# Mutating an antibody against a cytochrome oxidase copper A domain

The surface covered by this antibody was a patch of strands and loops, mixing charged, polar and hydrophobic side chains, on an Acidobacteriota protein containing a cytochrome oxidase subunit II copper A binding domain. All structures and binding effects described here were computed; none were measured.

Target sequence: MRTMCLPRLTLRTTVLFAALLWPIRLDFSAQAAASQPSKIKVDILAERFRFTPDQIRVRRGATVEFHLESDDTDHGFRIVGTDVDRIIPKRGRGAIDVAFTPEHAGRYTFECSKLCGAGHEFMHGELIVEE

Starting antibody Fv: VH: QVQLVQSGGGVVQPRRSLRLSCAASGFTVSRYYMHWVRQAPGKGLEWVAVIPNNGGNKYYADSVKGRFTVSRDNSKNTLYLQMNSLRAEDTSVYYCARSLYVVVFDNHRTHYFDTWGQGTLVTVSS VL: QPVLTQPPSASGSPGQRVTISCSGSSSNIGALFVNWYQQLPGTAPKLLIYSDSRRASGVPDRFSGSKSGTSASLAISGLQSEDEAVYYCAASDSSLPNSVVFGGGTKLTVL

Predicted starting complex, target first:
Amino acid sequence: MRTMCLPRLTLRTTVLFAALLWPIRLDFSAQAAASQPSKIKVDILAERFRFTPDQIRVRRGATVEFHLESDDTDHGFRIVGTDVDRIIPKRGRGAIDVAFTPEHAGRYTFECSKLCGAGHEFMHGELIVEE
Amino acid sequence: QVQLVQSGGGVVQPRRSLRLSCAASGFTVSRYYMHWVRQAPGKGLEWVAVIPNNGGNKYYADSVKGRFTVSRDNSKNTLYLQMNSLRAEDTSVYYCARSLYVVVFDNHRTHYFDTWGQGTLVTVSS
Amino acid sequence: QPVLTQPPSASGSPGQRVTISCSGSSSNIGALFVNWYQQLPGTAPKLLIYSDSRRASGVPDRFSGSKSGTSASLAISGLQSEDEAVYYCAASDSSLPNSVVFGGGTKLTVL
């Protein structure tokens, strides 16, 4: 009268195995989906004559939220070939936030768009957008 | 002109403490990630610690975690490494380094050290 | 603990081309960037290459870096006697935030 194996083990094991396998498969799928972020925050410091960081790699369709500040003078922030063109206030005058969602894979140049001195034309960075 | 000048090394007995200094000129130390790297005699480079620019978490190598503390004094533009409970295996030349970095995808960073201090020797011996 | 593996030594004659390898994994070299440092005898390390292949300021163009998969390579063409040094590869690792992993170093001898 104590057949511990068949009804309780089968019911509990089937439910536990199905539940464990089901959540594990769903968890794997959810983990894969969660590895594709919808937005990315990037802090950029502008100074004569560099952006830090000057290279950023993202996936197509991710929204990049740039938080921009200067350690010296006013600078510009323009993403070439886009409508993004903003002024970064000089040190002590606050930061700006700029959002950009690239529609196409490829290499985007961002650059200083406000004259800031002799090295101004070398002040570039790259946003590398992968499929 | 960007420069890092180090001081505070020397010979110290085990279980004692020592503080290393790294004075920066030509840049504001609190605007950069700053690192400590060490090199035991005749050995390779070993990363030790990082202090982020403004407001971030510090990180340490497992070999020093709980014993070493990285800090900075913005009024002196100086980076510090406080080394407590020193051991013979902590004997090394210690370098401070300024870090730049690139961003990959979701906030992963690759740090690279564009400026290094001259190094300071710490010898832990009984 | 992530590991970057380099040959312990390399050699070449003046004018020749030498390559130094660095082997890692998908969590460092594969996913992130590789950097290279030169350490002359008795001196601090100096940045040579960052972001896999970009030369640091003042580094001659006979130094070049490359990466394929989880391996990276430093090439030195037109080898000169002042190139005798220890060369380290380095990378960050996605499992260790804001840390840096160094290779064991390759001692280059100019014959």

Numbering ran sequentially along each chain. Heavy-chain CDR-H3 paired its backbone with the target strand at Gln55 and Arg57, CDR-H1 met Glu47, Arg50, Glu69 and Asp71, and the light chain touched Asp54, Gln55 and Arg57. Each trial made one mutation in the incumbent, the best design up to that point.

## Trial 1: light-chain Tyr50Arg

Tyr50Arg gave a large predicted improvement over the starting design. The framework tyrosine had only grazed target Asp54. Arginine formed a salt bridge with it and a hydrogen bond to target Gln55, so a long, positive side chain seemed well matched to this acidic, polar spot. The variant became the incumbent.

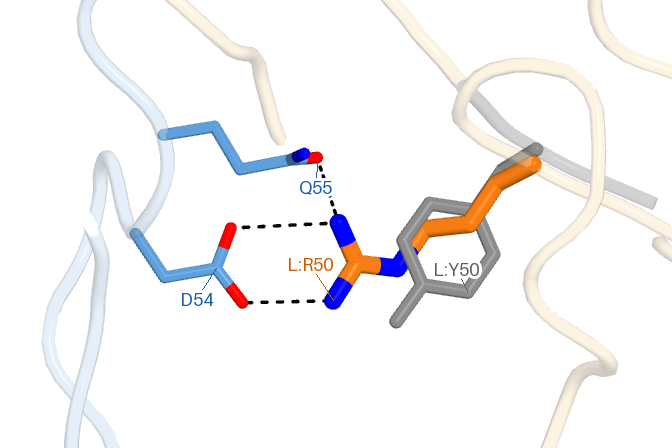
Light-chain Tyr50Arg beside target Asp54 and Gln55, with the old side chain gray, the new one orange and target residues blue. In every panel, a dashed line is a polar contact in that particular model; the discussion ignores those that don't recur across predictions.

## Trial 2: heavy-chain Phe105Tyr

Phe105Tyr was predicted to be neutral for binding. Both rings at this CDR-H3 position lay against target Arg57, Val58, Arg59 and Glu130. The hydroxyl added a hydrogen bond to Glu130, perhaps worth little more than the bonds to water it replaced. Phenylalanine stayed.

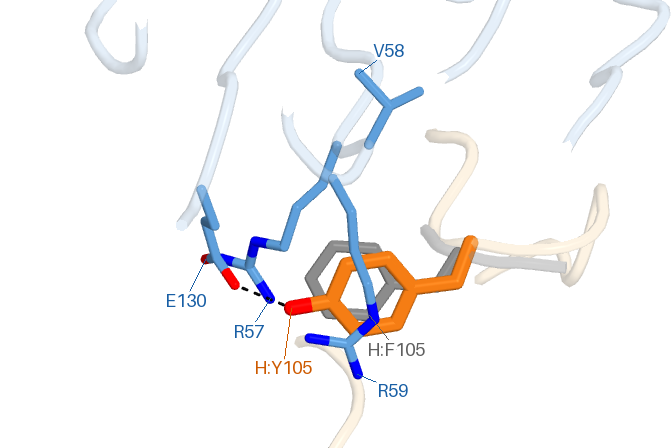
Heavy-chain Phe105Tyr with target Arg57, Val58, Arg59 and Glu130.

## Trial 3: heavy-chain Thr28Arg

Predicted binding by the Thr28Arg variant surpassed that of the incumbent. Threonine, in CDR-H1, had scarcely reached target Arg91. Arginine rested against that residue and formed a salt bridge with target Asp71, which may have offset the repulsion between the arginines. The mutation was carried forward.

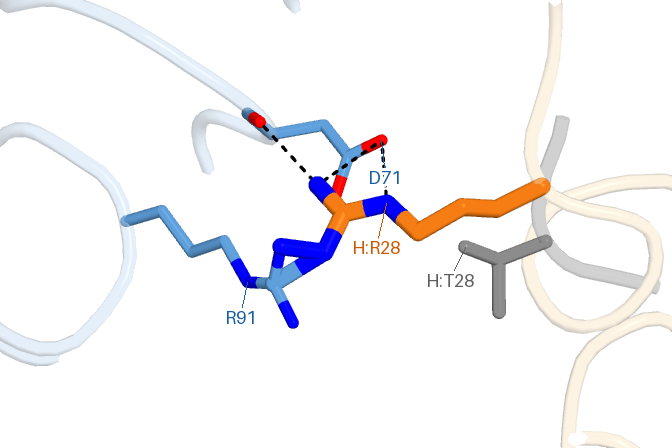
Heavy-chain Thr28Arg with target Asp71 and Arg91.

## Trial 4: light-chain Ser51Phe

Ser51Phe brought a large loss in computed affinity. The CDR-L2 serine had hydrogen-bonded to target Gln55, whereas phenylalanine could only lean against it. Heavy-chain Tyr32 and Leu100 also lost their contacts with target Arg50, as did heavy-chain Val104 with Arg57, suggesting that the bulky ring unsettled the wider interface. Serine was retained.

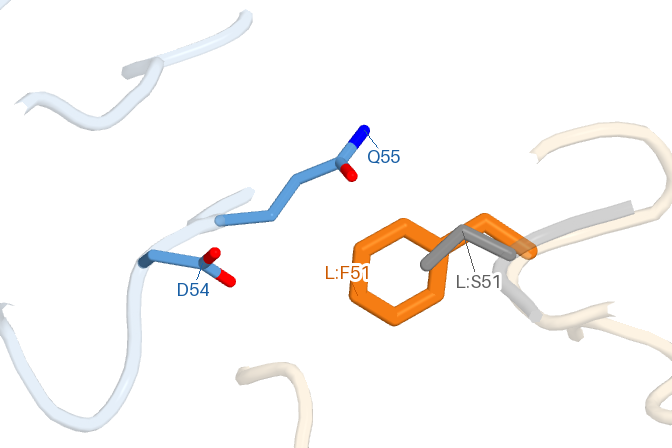
Light-chain Ser51Phe with target Asp54 and Gln55.

## Trial 5: heavy-chain Val104Glu

With Val104Glu, the binder was predicted to hold the target more firmly. Valine, in CDR-H3, had merely touched target Arg57; glutamate formed a salt bridge with it, the likely source of the gain.

Other contacts shifted too. Heavy-chain Asn107 gained a hydrogen bond to the backbone of target Lys41, and the light-chain Ala31 backbone gained one to Arg57. Heavy-chain Phe105 lost its backbone bond to Arg57, and light-chain Arg54 released target Gln55 and Glu126. This variant became the incumbent.

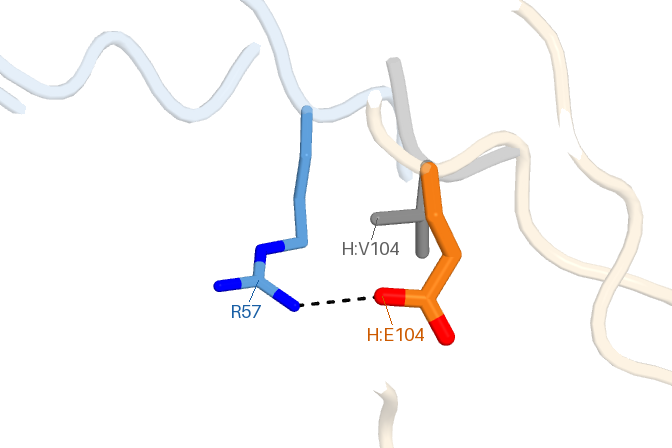
Heavy-chain Val104Glu with target Arg57.

## Trial 6: heavy-chain Tyr101Asp

The Tyr101Asp binder was expected to bind more weakly than the incumbent. The CDR-H3 tyrosine had covered target Thr52 and Pro53. Aspartate only brushed these and Asp54, and heavy-chain Asn107 lost its hydrogen bond. A short, charged group was probably a poor substitute for a ring against proline, and it was dropped.

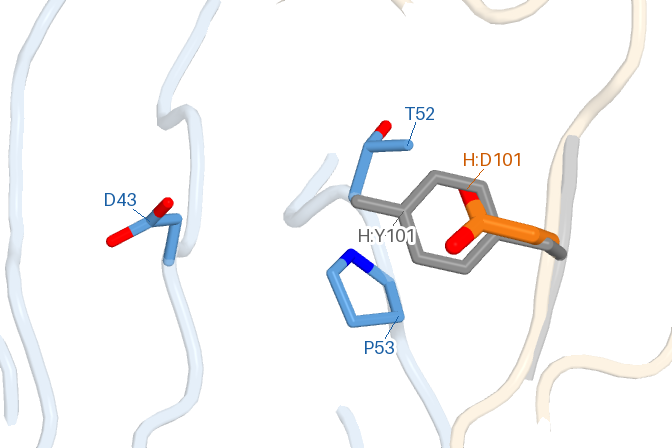
Heavy-chain Tyr101Asp with target Asp43, Thr52 and Pro53.

## Trial 7: heavy-chain Tyr101Ile

Tyr101Ile produced a predicted decline from the incumbent. Isoleucine made only glancing contact with target Pro53 and Gln55, while heavy-chain Leu100 and Asn107 lost their contacts. Hydrophobicity alone apparently could not replace tyrosine, which stayed.

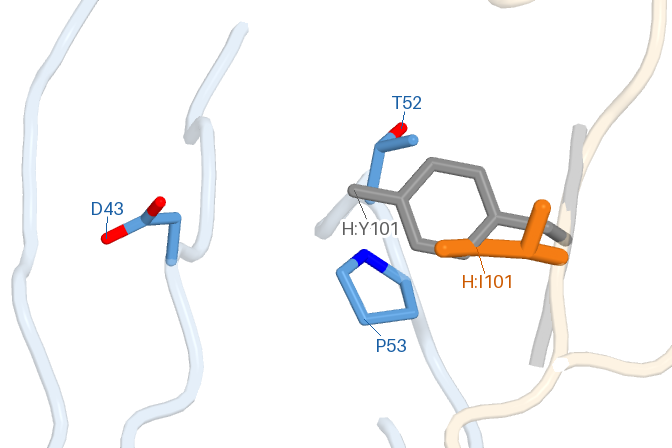
Heavy-chain Tyr101Ile with target Asp43, Thr52 and Pro53.

## Trial 8: heavy-chain Tyr101Gly

Tyr101Gly was predicted to be detrimental to binding. Lacking a side chain, glycine hardly met target Pro53, and heavy-chain Asn107 again disengaged. Heavy-chain Tyr32 picked up target Leu45 and Thr52, and heavy-chain Phe105 regained its backbone bond, but these did not appear to make up for the missing ring. The incumbent stood.

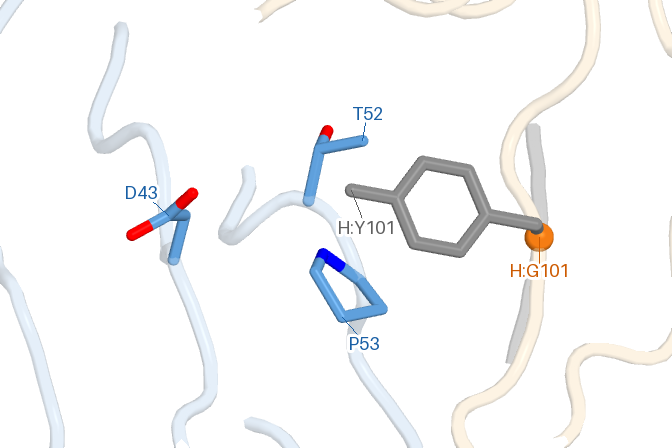
Heavy-chain Tyr101Gly with target Asp43, Thr52 and Pro53.

## Trial 9: heavy-chain Phe105Ala

Modelled binding by the Phe105Ala variant resembled that of the incumbent. Alanine gave up target Val58, Arg59 and Glu130, but still touched Arg57 and restored the backbone bond to it. Light-chain Arg54 regained its contacts with Gln55 and Glu126, while heavy-chain Asn107 and light-chain Ala31 lost their hydrogen bonds. Either these changes balanced or the ring contributed little. Alanine was not adopted.

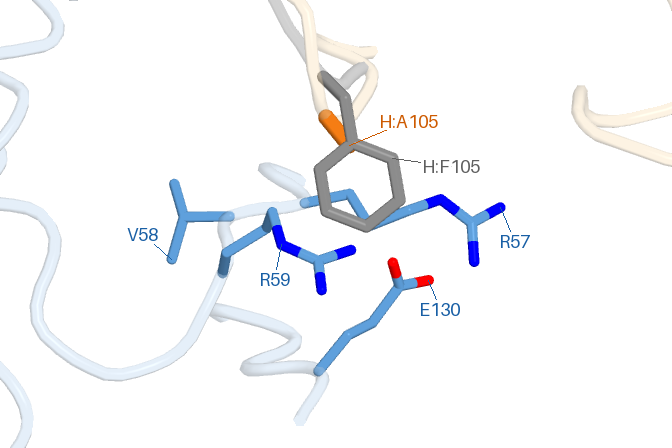
Heavy-chain Phe105Ala with target Arg57, Val58, Arg59 and Glu130.

## Trial 10: heavy-chain Phe105Gln

Phe105Gln left computed affinity essentially unchanged. Glutamine lay along target Arg57, Val58 and Arg59, restored the backbone bond, and hydrogen-bonded to Arg59 and Glu130. With aromatic, small and polar residues all faring alike, this position seemed tolerant despite its many neighbours. Phenylalanine remained.

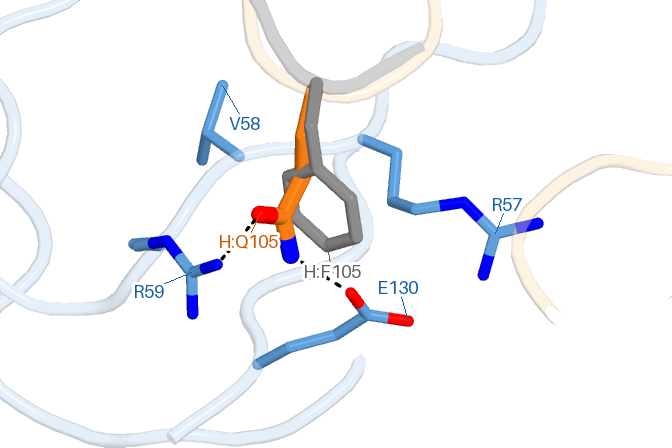
Heavy-chain Phe105Gln with target Arg57, Val58, Arg59 and Glu130.

## Trial 11: heavy-chain Asn107Trp

With Asn107Trp, the binder was predicted to hold the target less firmly. The CDR-H3 asparagine had touched target Ile40 and hydrogen-bonded to the Lys41 backbone. Tryptophan lay against Lys39 and Ile40 without that bond. Since Phe105Ala had shed the same bond without a net penalty, bulk may also have mattered. Asparagine was kept.

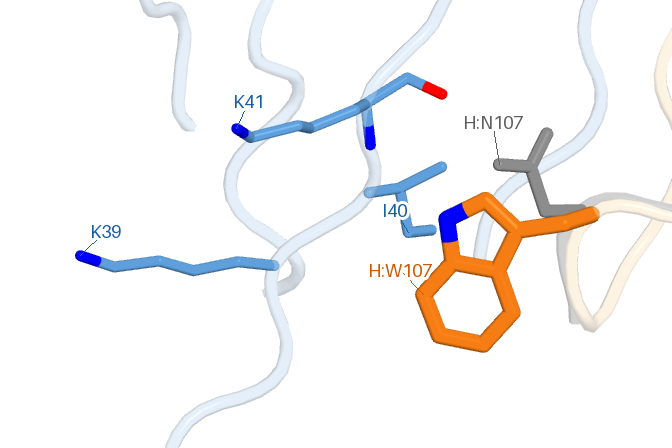
Heavy-chain Asn107Trp with target Lys39, Ile40 and Lys41.

## Trial 12: heavy-chain Arg28Ser

The Arg28Ser binder was expected to bind about as strongly as the incumbent. Serine made no lasting target contact, giving up both the Asp71 salt bridge and the uncomfortable proximity to Arg91. The contacts did not explain why arginine had helped earlier yet now seemed dispensable, although the binder had since acquired heavy-chain Glu104. Arginine stayed.

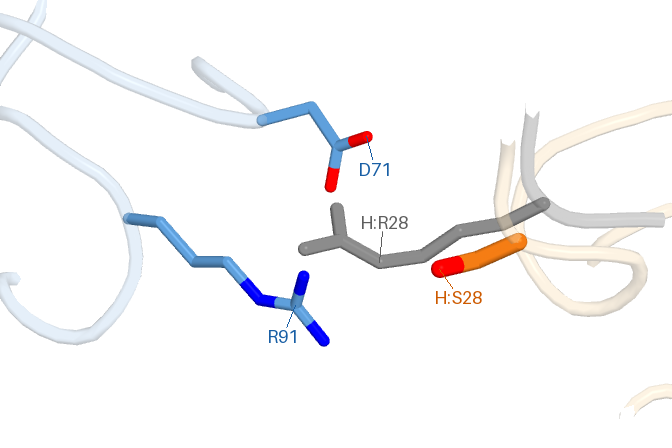
Heavy-chain Arg28Ser with target Asp71 and Arg91.

## Trial 13: light-chain Ala31Tyr

Ala31Tyr showed no real departure from the incumbent in predicted binding. This CDR-L1 residue hydrogen-bonded to target Arg57 through its backbone, which either amino acid could supply. The ring found no steady contact of its own, and alanine was retained.

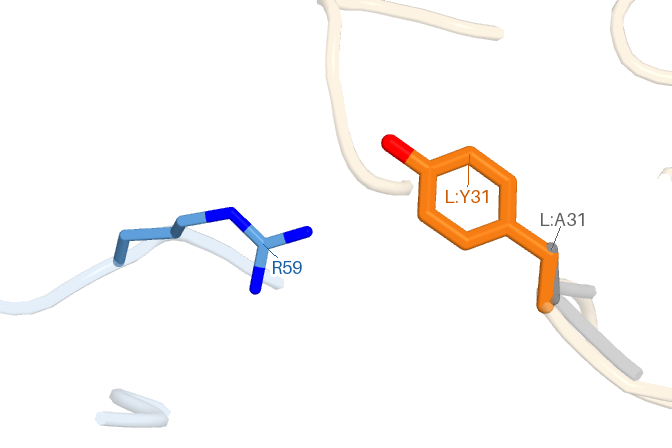
Light-chain Ala31Tyr with target Arg59.

## Trial 14: heavy-chain Tyr101Leu

Tyr101Leu was predicted to weaken binding. Leucine kept contact with target Pro53 but not Thr52; heavy-chain Val103 lost Pro53, and heavy-chain Asn107 lost its hydrogen bond. Simply reaching the proline appeared insufficient, so shape probably mattered. The mutation was discarded.

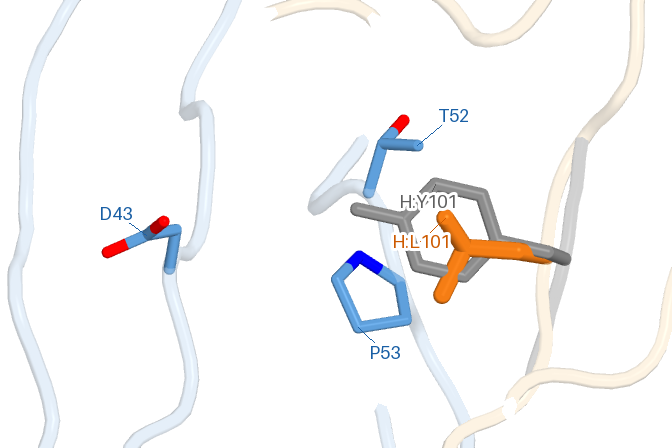
Heavy-chain Tyr101Leu with target Asp43, Thr52 and Pro53.

## Trial 15: heavy-chain Leu100Asp

Predicted binding by the Leu100Asp variant roughly matched that of the incumbent. Leucine, in CDR-H3, had rested against target Arg50. Aspartate formed a salt bridge with it, as did heavy-chain Asp114, but heavy-chain Asn107 lost its contacts. Those losses, or the cost of stripping water from the charges, may have cancelled the benefit. Leucine stayed.

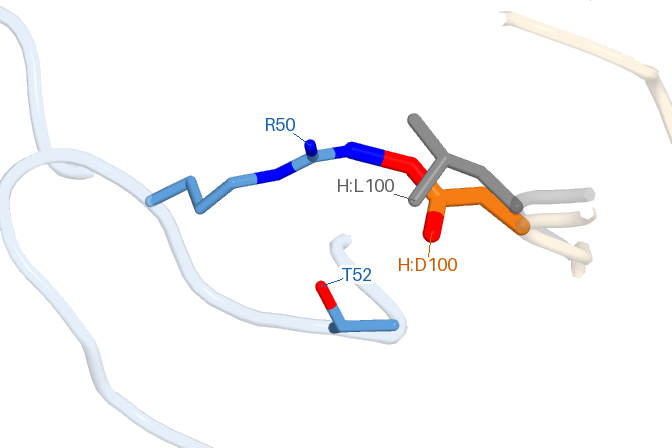
Heavy-chain Leu100Asp with target Arg50 and Thr52.

## Trial 16: heavy-chain Tyr101His

Tyr101His caused no appreciable change in computed affinity. Histidine lay against target Pro53, while heavy-chain Tyr32 took over Thr52. Heavy-chain Asn107 lost its hydrogen bond here too, so that loss alone could not explain the weaker substitutions. What tyrosine and histidine shared was a flat aromatic ring, a shape that often stacks well against proline. The incumbent was unchanged.

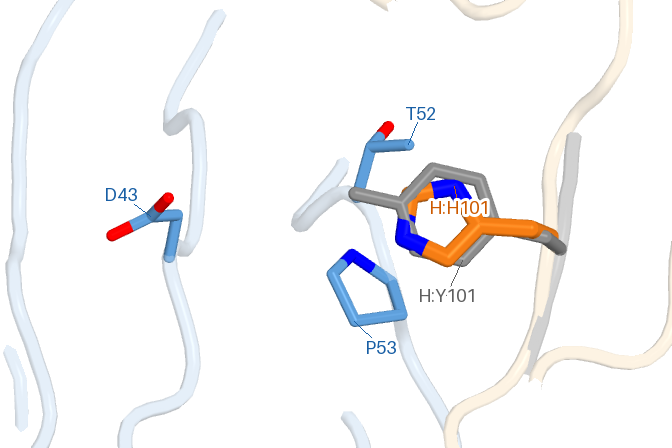
Heavy-chain Tyr101His with target Asp43, Thr52 and Pro53.

## The final design

The best design, from trial 5, combined light-chain Tyr50Arg with heavy-chain Thr28Arg and Val104Glu. It was predicted to bind far better than the starting antibody, and its interface was modelled with confidence.

Final sequence: VH: QVQLVQSGGGVVQPRRSLRLSCAASGFRVSRYYMHWVRQAPGKGLEWVAVIPNNGGNKYYADSVKGRFTVSRDNSKNTLYLQMNSLRAEDTSVYYCARSLYVVEFDNHRTHYFDTWGQGTLVTVSS VL: QPVLTQPPSASGSPGQRVTISCSGSSSNIGALFVNWYQQLPGTAPKLLIRSDSRRASGVPDRFSGSKSGTSASLAISGLQSEDEAVYYCAASDSSLPNSVVFGGGTKLTVL

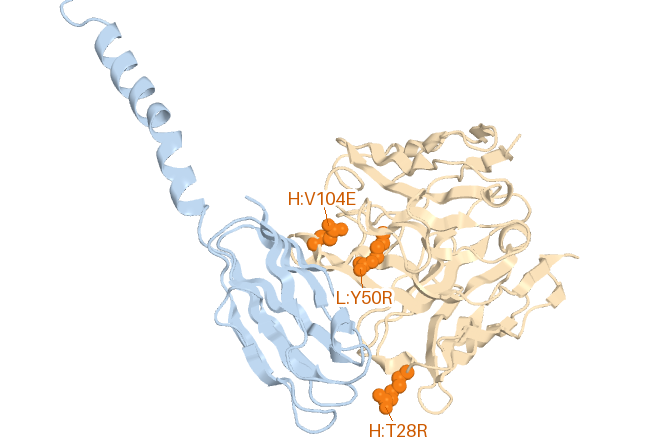
The final complex, with the target pale blue, the binder pale orange and side chains that differ from the start as orange spheres.

## What the target asked of a binder

The predictions favored complementary charges around the target's Asp54 to Arg57 stretch: arginine at light-chain 50 for Asp54 and Gln55, and glutamate at heavy-chain 104 for Arg57. They also favored a small hydrogen-bonding serine at light-chain 51 and an aromatic ring at heavy-chain 101 against Pro53. Heavy-chain Val103, with its backbone pairing, and heavy-chain Arg31 and Tyr32 formed much of the remaining interface but were never mutated.

Arginine at heavy-chain 28, facing Asp71, had weaker support because serine later did as well. Heavy-chain 100 and 105 and light-chain 31 tolerated the substitutions tried, and extra polar bonds at those heavy-chain positions brought no predicted gain. The changes to avoid, by these predictions, were bulky rings in place of light-chain Ser51 or heavy-chain Asn107, and non-aromatic residues at heavy-chain 101.